The target is a MerR family transcriptional regulator from the Terrabacteria group.

Target sequence: MYKIGEFSILAKTTIKTLRYYEKEKLLIPYFIDKESGYRYYETNQLVDLAKIISLRQIGLSINEIKQILINENDYNNILKSRKQNIEQELNLCKNQLTKINYILEGKVMNYEVITKELPEYTIYYKEARIKDFSEIIGFILSSGEECEKLNPDIKCISPDYCYINYLDEEFKKDNMLIRYAQAVEKEGISNETIKFKKLKPVNAVCIYSKGSYENLPNAYSFIMKYIEENNYEIIESPRERYIDGMWNKDSEEEWLTEIQVPVRKKN

Starting minibinder sequence: MEEVKRLIDKYEELTGEKFTARVLRLMLKRAETEEGKELLKKVVKSFIRHYEKNGQPSGQIPYVIQALEKKFS

All structures and binding outcomes here are computed predictions, not measurements.

## Design 1: positions 65 and 66

Modeling suggests that, with I to V at position 65 and Q to V at position 66, the binder keeps about the same affinity. On helix 4, V65 still meets target M246 and W247, and V66 still meets target Y213 and Y242, so shorter side chains seem able to reach the same surfaces. The starting sequence remains the parent, the best design so far and the base for the next.

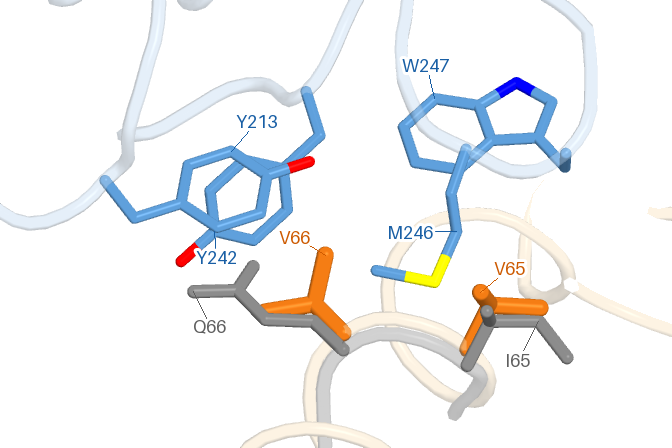
Positions 65 (I to V) and 66 (Q to V) with target Y213, Y242, M246 and W247; old side chains are gray, new ones orange and target residues blue. Throughout, dashed lines are the polar contacts of just the one model drawn; a bond that most other predictions lack is treated as absent in the text.

## Design 2: position 42

With K to R at position 42, predicted affinity comes out ahead of the parent's. The lysine, on helix 3, only grazes target L141 and E145. Arginine lies against L141 and forms a salt bridge with E145, probably because its broad charged tip reaches farther. R42 is carried forward.

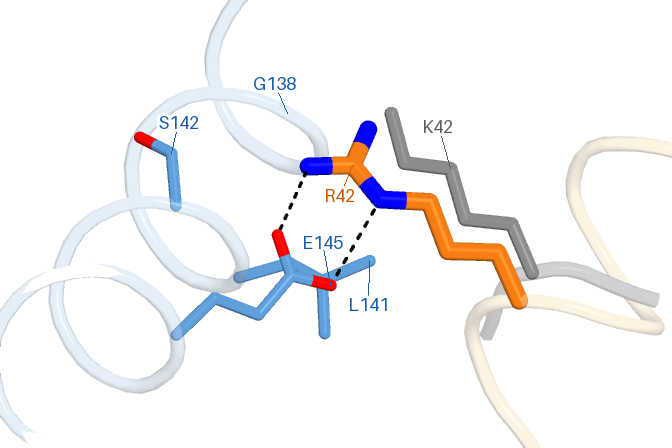
K to R at position 42, with target G138, L141, S142 and E145.

## Design 3: positions 54 and 66

Adding N to E at position 54 and Q to W at position 66 is expected to make little difference to binding. E54 keeps the hydrogen bond to the backbone of target C156. W66 additionally reaches target I164 and hydrogen bonds to target Y242, but binder R22 loses its salt bridge with target E252. Gains and losses may cancel, and the parent stays.

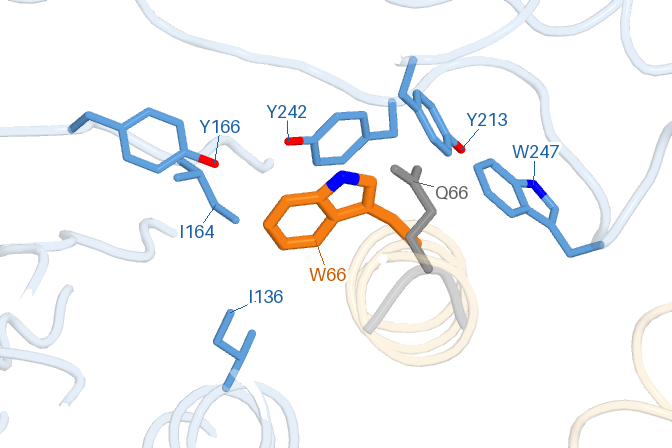
Q to W at position 66, with target residues including I164, Y213 and Y242.

## Design 4: positions 46 and 63

For S to Q at position 46 and Y to R at position 63, the predicted change in binding is a large decrease. In the parent, S46 hardly reaches target L141, whereas Y63 nestles among target I140, Y163, I164, Y180 and Y242. A charge in that largely hydrophobic pocket is a plausible cause, but the variant cannot be placed reliably on the target, and Q46 may contribute. Neither substitution is kept.

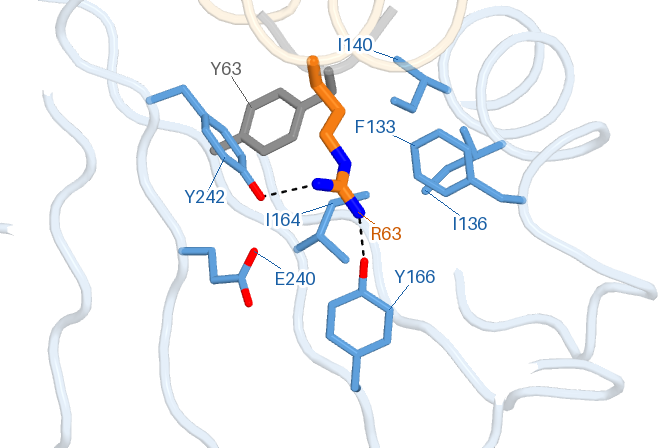
Y to R at position 63, with target residues including I140, I164, E240 and Y242.

## Design 5: positions 22 and 62

In silico, R to A at position 22 with P to V at position 62 should lower affinity sharply. R22, on helix 2, rests against target M246 and W255 and pairs with target E252; alanine does none of this. Nearby, binder T20 loses its hydrogen bond to the target M246 backbone. V62 still touches target W247, although removing proline could alter the start of helix 4. Either substitution could be responsible, and both are dropped.

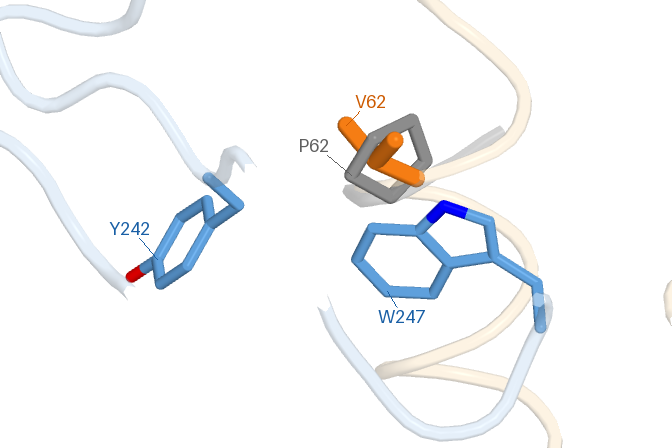
P to V at position 62, with target Y242 and W247.

## Design 6: positions 25 and 41

Modeling suggests that, after R to E at position 25 and K to E at position 41, the binder retains its affinity. Neither position, on helices 2 and 3 respectively, engages the target consistently before or after, which probably explains why reversing both charges matters so little. The parent is unchanged.

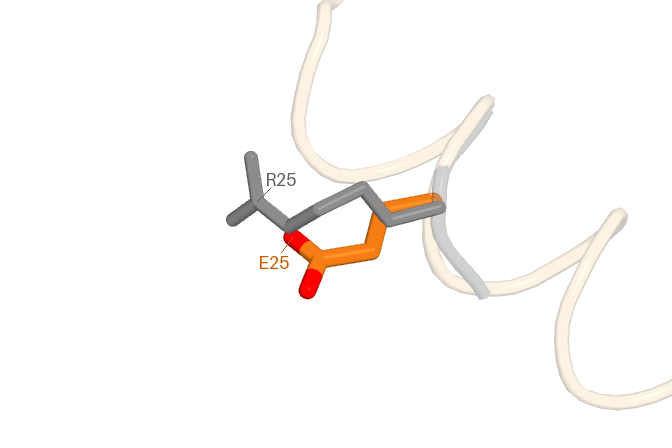
R to E at position 25, with no target residue close enough to draw.

## Design 7: positions 23 and 71

The variant with V to A at position 23 and K to V at position 71 comes out ahead of the parent in predicted affinity. A23 keeps target M246 but gives up target W247, whose backbone now hydrogen bonds to that of binder T20. A smaller side chain may let this loop settle closer. V71 adds target F133 to the lysine's contact with target S134, a sensible match of nonpolar groups. Their contributions cannot be separated, and both are carried forward.

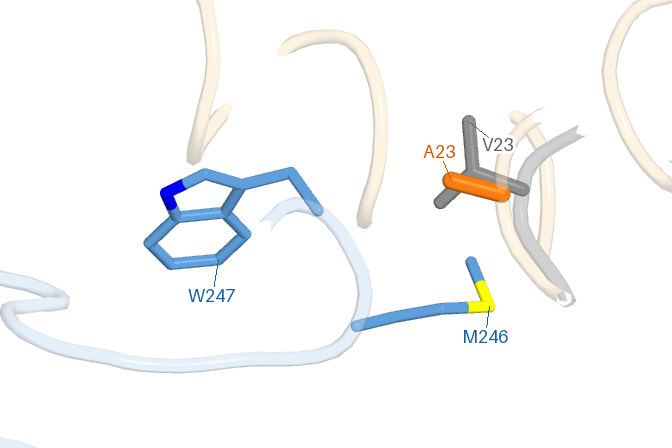
V to A at position 23, with target M246 and W247.

## Design 8: positions 50 and 66

Adding H to S at position 50 and Q to R at position 66 is predicted to make binding tighter. S50 lets go of target C156, while R66 lies against target Y213 and Y242, as glutamine does. Binder E69 also gains contact with target Y213 and W255. Arginine's positive charge may interact favorably with the aromatic rings, but neither substitution is tested alone. Both enter the parent.

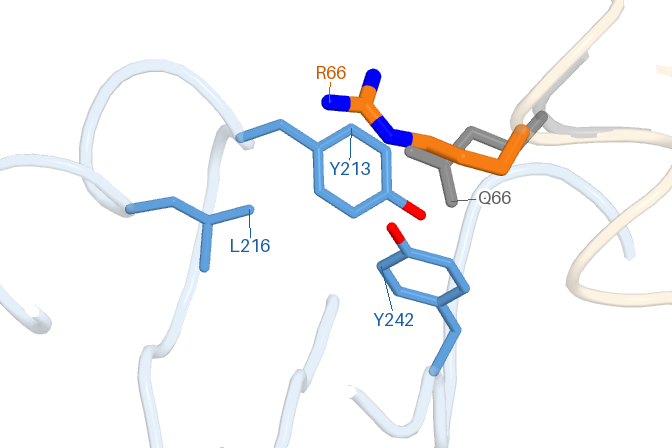
Q to R at position 66, with target Y213, L216 and Y242.

## Design 9: positions 54 and 63

For N to D at position 54 and Y to F at position 63, the computed change in binding is essentially none. D54 preserves the hydrogen bond to target C156. F63 loses tyrosine's hydrogen bonds to the backbone of target C162, E240 and Y242, yet fills the same pocket and adds target I140. This suggests that the ring matters more than the hydroxyl. The parent stays.

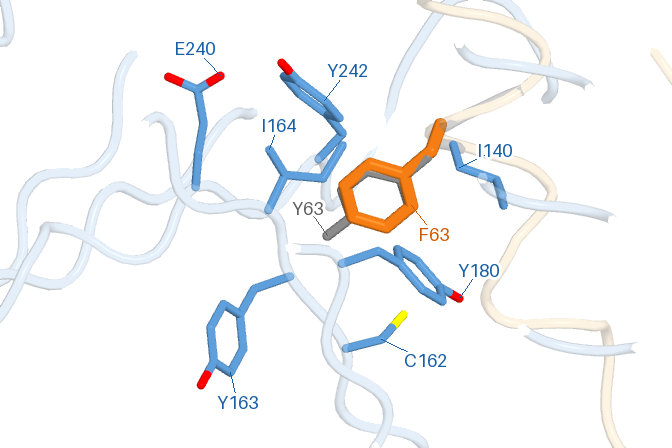
Y to F at position 63, with target residues including C162, Y163, Y180 and Y242.

## Design 10: positions 54 and 59

In silico, N to M at position 54 with G to L at position 59 should greatly lower affinity. Methionine loses the hydrogen bond to the target C156 backbone. In the loop before helix 4, leucine touches target C156, D160 and Q182, but glycine's backbone hydrogen bond to D160 disappears, as does the bond from binder K53 to target I154. Nonpolar bulk seems a poor trade for these polar links, and the loop may need glycine's flexibility. Neither substitution is kept.

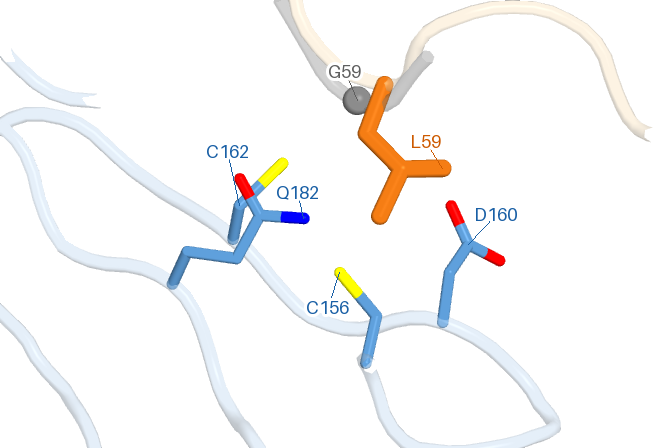
G to L at position 59, with target C156, D160, C162 and Q182.

## Design 11: positions 23 and 42

Modeling suggests that, with A to V at position 23 and R to Y at position 42, the binder loses affinity. Y42 still meets target L141, but offers target E145 a neutral hydrogen bond in place of a salt bridge. V23 keeps target M246, while binder T20 loses its backbone bond to target W247. Either loss could matter, and the parent keeps A23 and R42.

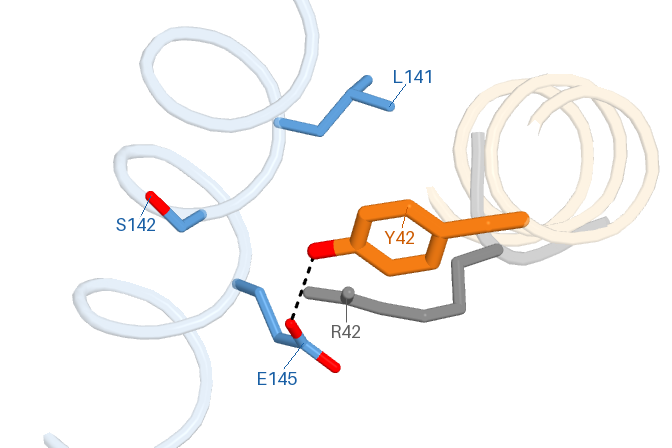
R to Y at position 42, with target L141, S142 and E145.

## Design 12: positions 23 and 54

With A to V at position 23 and N to H at position 54, predicted affinity comes out about even with the parent's. H54 maintains the hydrogen bond to target C156. Binder T20 loses its bonds to target M246 and W247, while binder F19 gains target N248, K249 and D250, perhaps compensating. That V23 is tolerated here points to Y42 as the likelier problem in design 11. The parent stands.

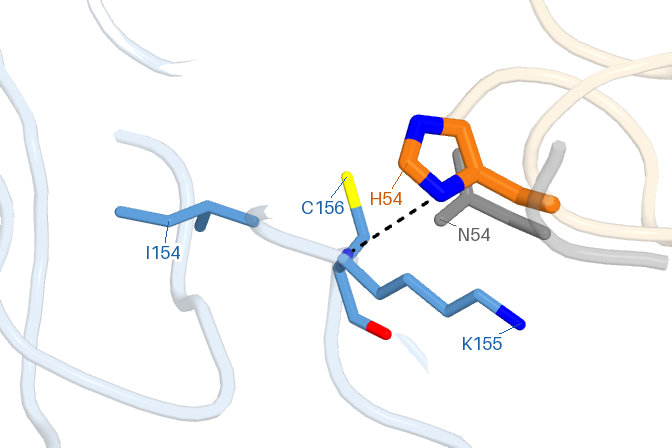
N to H at position 54, with target I154, K155 and C156.

## Design 13: position 43

Adding V to F at position 43 is expected to make binding weaker. Both side chains touch target L141 from helix 3, so the contacts do not explain the loss. The larger ring may simply fit less comfortably. V43 stays.

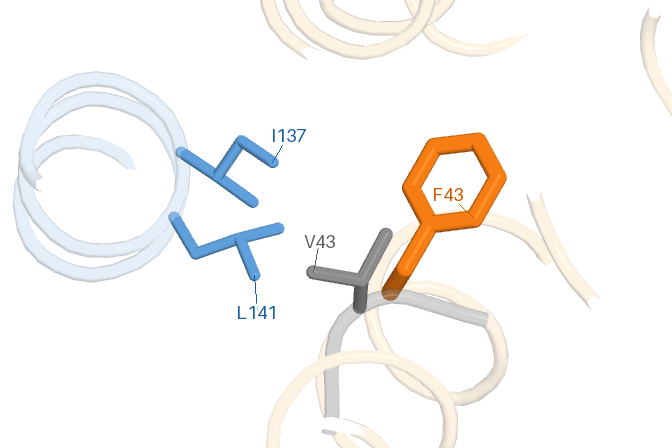
V to F at position 43, with target I137 and L141.

## Design 14: positions 39 and 63

For L to V at position 39 and Y to Q at position 63, the prediction is a decrease in binding. V39 still reaches target I137. Q63, however, retains only target Y242 from the tyrosine's pocket and loses its hydrogen bonds to the target backbone. Binder Q60 also loses its bond to target I140. An underfilled pocket is the likelier explanation, though V39 may contribute. Both substitutions are dropped.

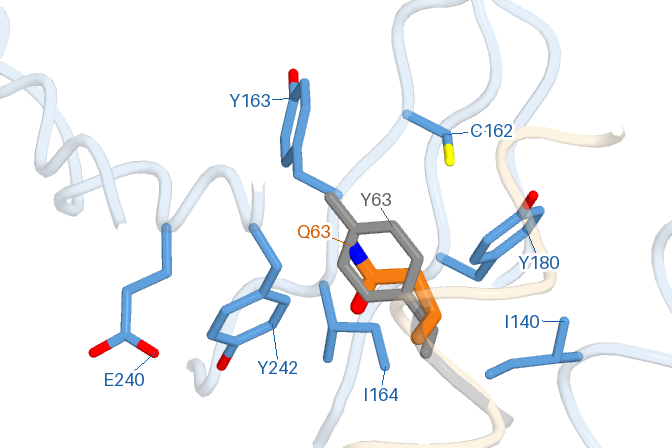
Y to Q at position 63, with target residues including Y163, I164, Y180 and Y242.

## Design 15: positions 39 and 60

In silico, L to E at position 39 with Q to E at position 60 should lower affinity substantially. E39 puts a charge against hydrophobic target I137. Q60 sits against target I140 and Y180 and hydrogen bonds to the I140 backbone; E60 scarcely reaches either, perhaps because a carboxylate cannot donate that bond. Both mismatches plausibly hurt, and the parent is retained.

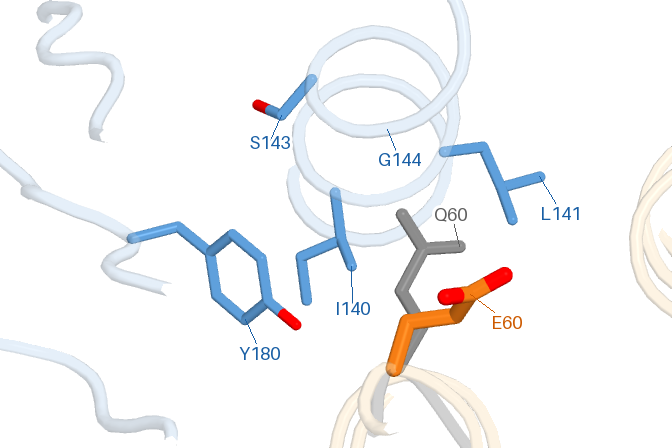
Q to E at position 60, with target residues including I140, L141 and Y180.

## Design 16: positions 62 and 71

Modeling suggests that, with P to L at position 62 and V to L at position 71, the binder loses much of its affinity. In the parent, P62 lies against target Y242 and W247, and V71 against target F133 and S134. No trustworthy bound arrangement emerges for the variant, so contacts cannot explain the result. Design 5 also removes P62, which hints that proline matters without proving it. Neither leucine is kept.

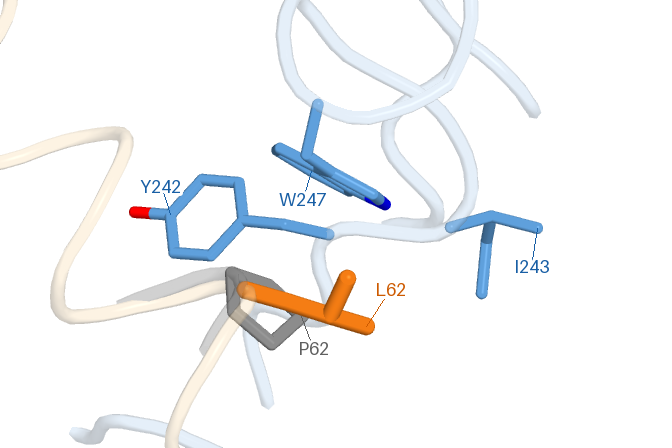
P to L at position 62, with target Y242, I243 and W247.

## The best design

Design 8 is the best overall, with predicted binding far better than the start's. It carries V to A at position 23, K to R at 42, H to S at 50, Q to R at 66 and K to V at 71.

Final sequence: MEEVKRLIDKYEELTGEKFTARALRLMLKRAETEEGKELLKRVVKSFIRSYEKNGQPSGQIPYVIRALEKVFS

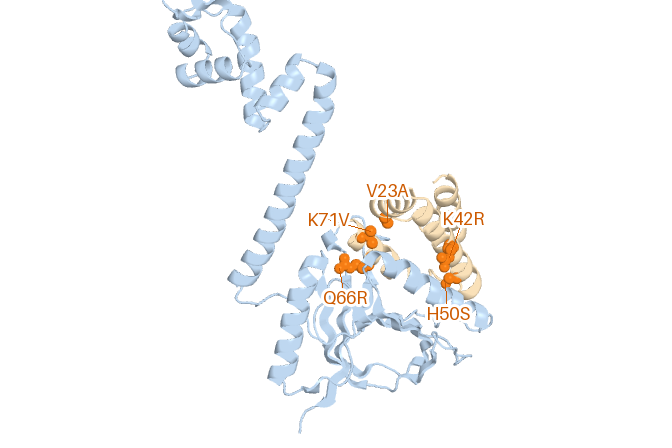
The final complex, with the target pale blue, the binder pale orange and side chains that differ from the start as orange spheres.

## What this target wants

The predictions favor an interface centered on binder helix 4, with an aromatic ring, tyrosine or phenylalanine, at position 63 in the pocket formed by target Y163, I164, Y180 and Y242. Around it, they favor a hydrogen bond donor such as glutamine at 60 and proline at 62. Arginine at 66, beside target tyrosines, and valine at 71, beside target F133, each belong to a favorable pair of substitutions.

On helix 3, arginine at 42, facing target E145, is the one gain shown in isolation. Moderate hydrophobic side chains at 39 and 43 suit target I137 and L141. Position 54 accepts varied polar residues that bond to the target C156 backbone. Binder T20, R22 and a small residue at 23 hold the region around target M246, while binder positions 25 and 41 tolerate charge reversal.

Mostly on the evidence of paired substitutions, the predictions disfavor losing the ring at 63, placing acids at 39 and 60, putting bulky nonpolar residues at 43, 54 and 59, and replacing binder R22, R42 or P62.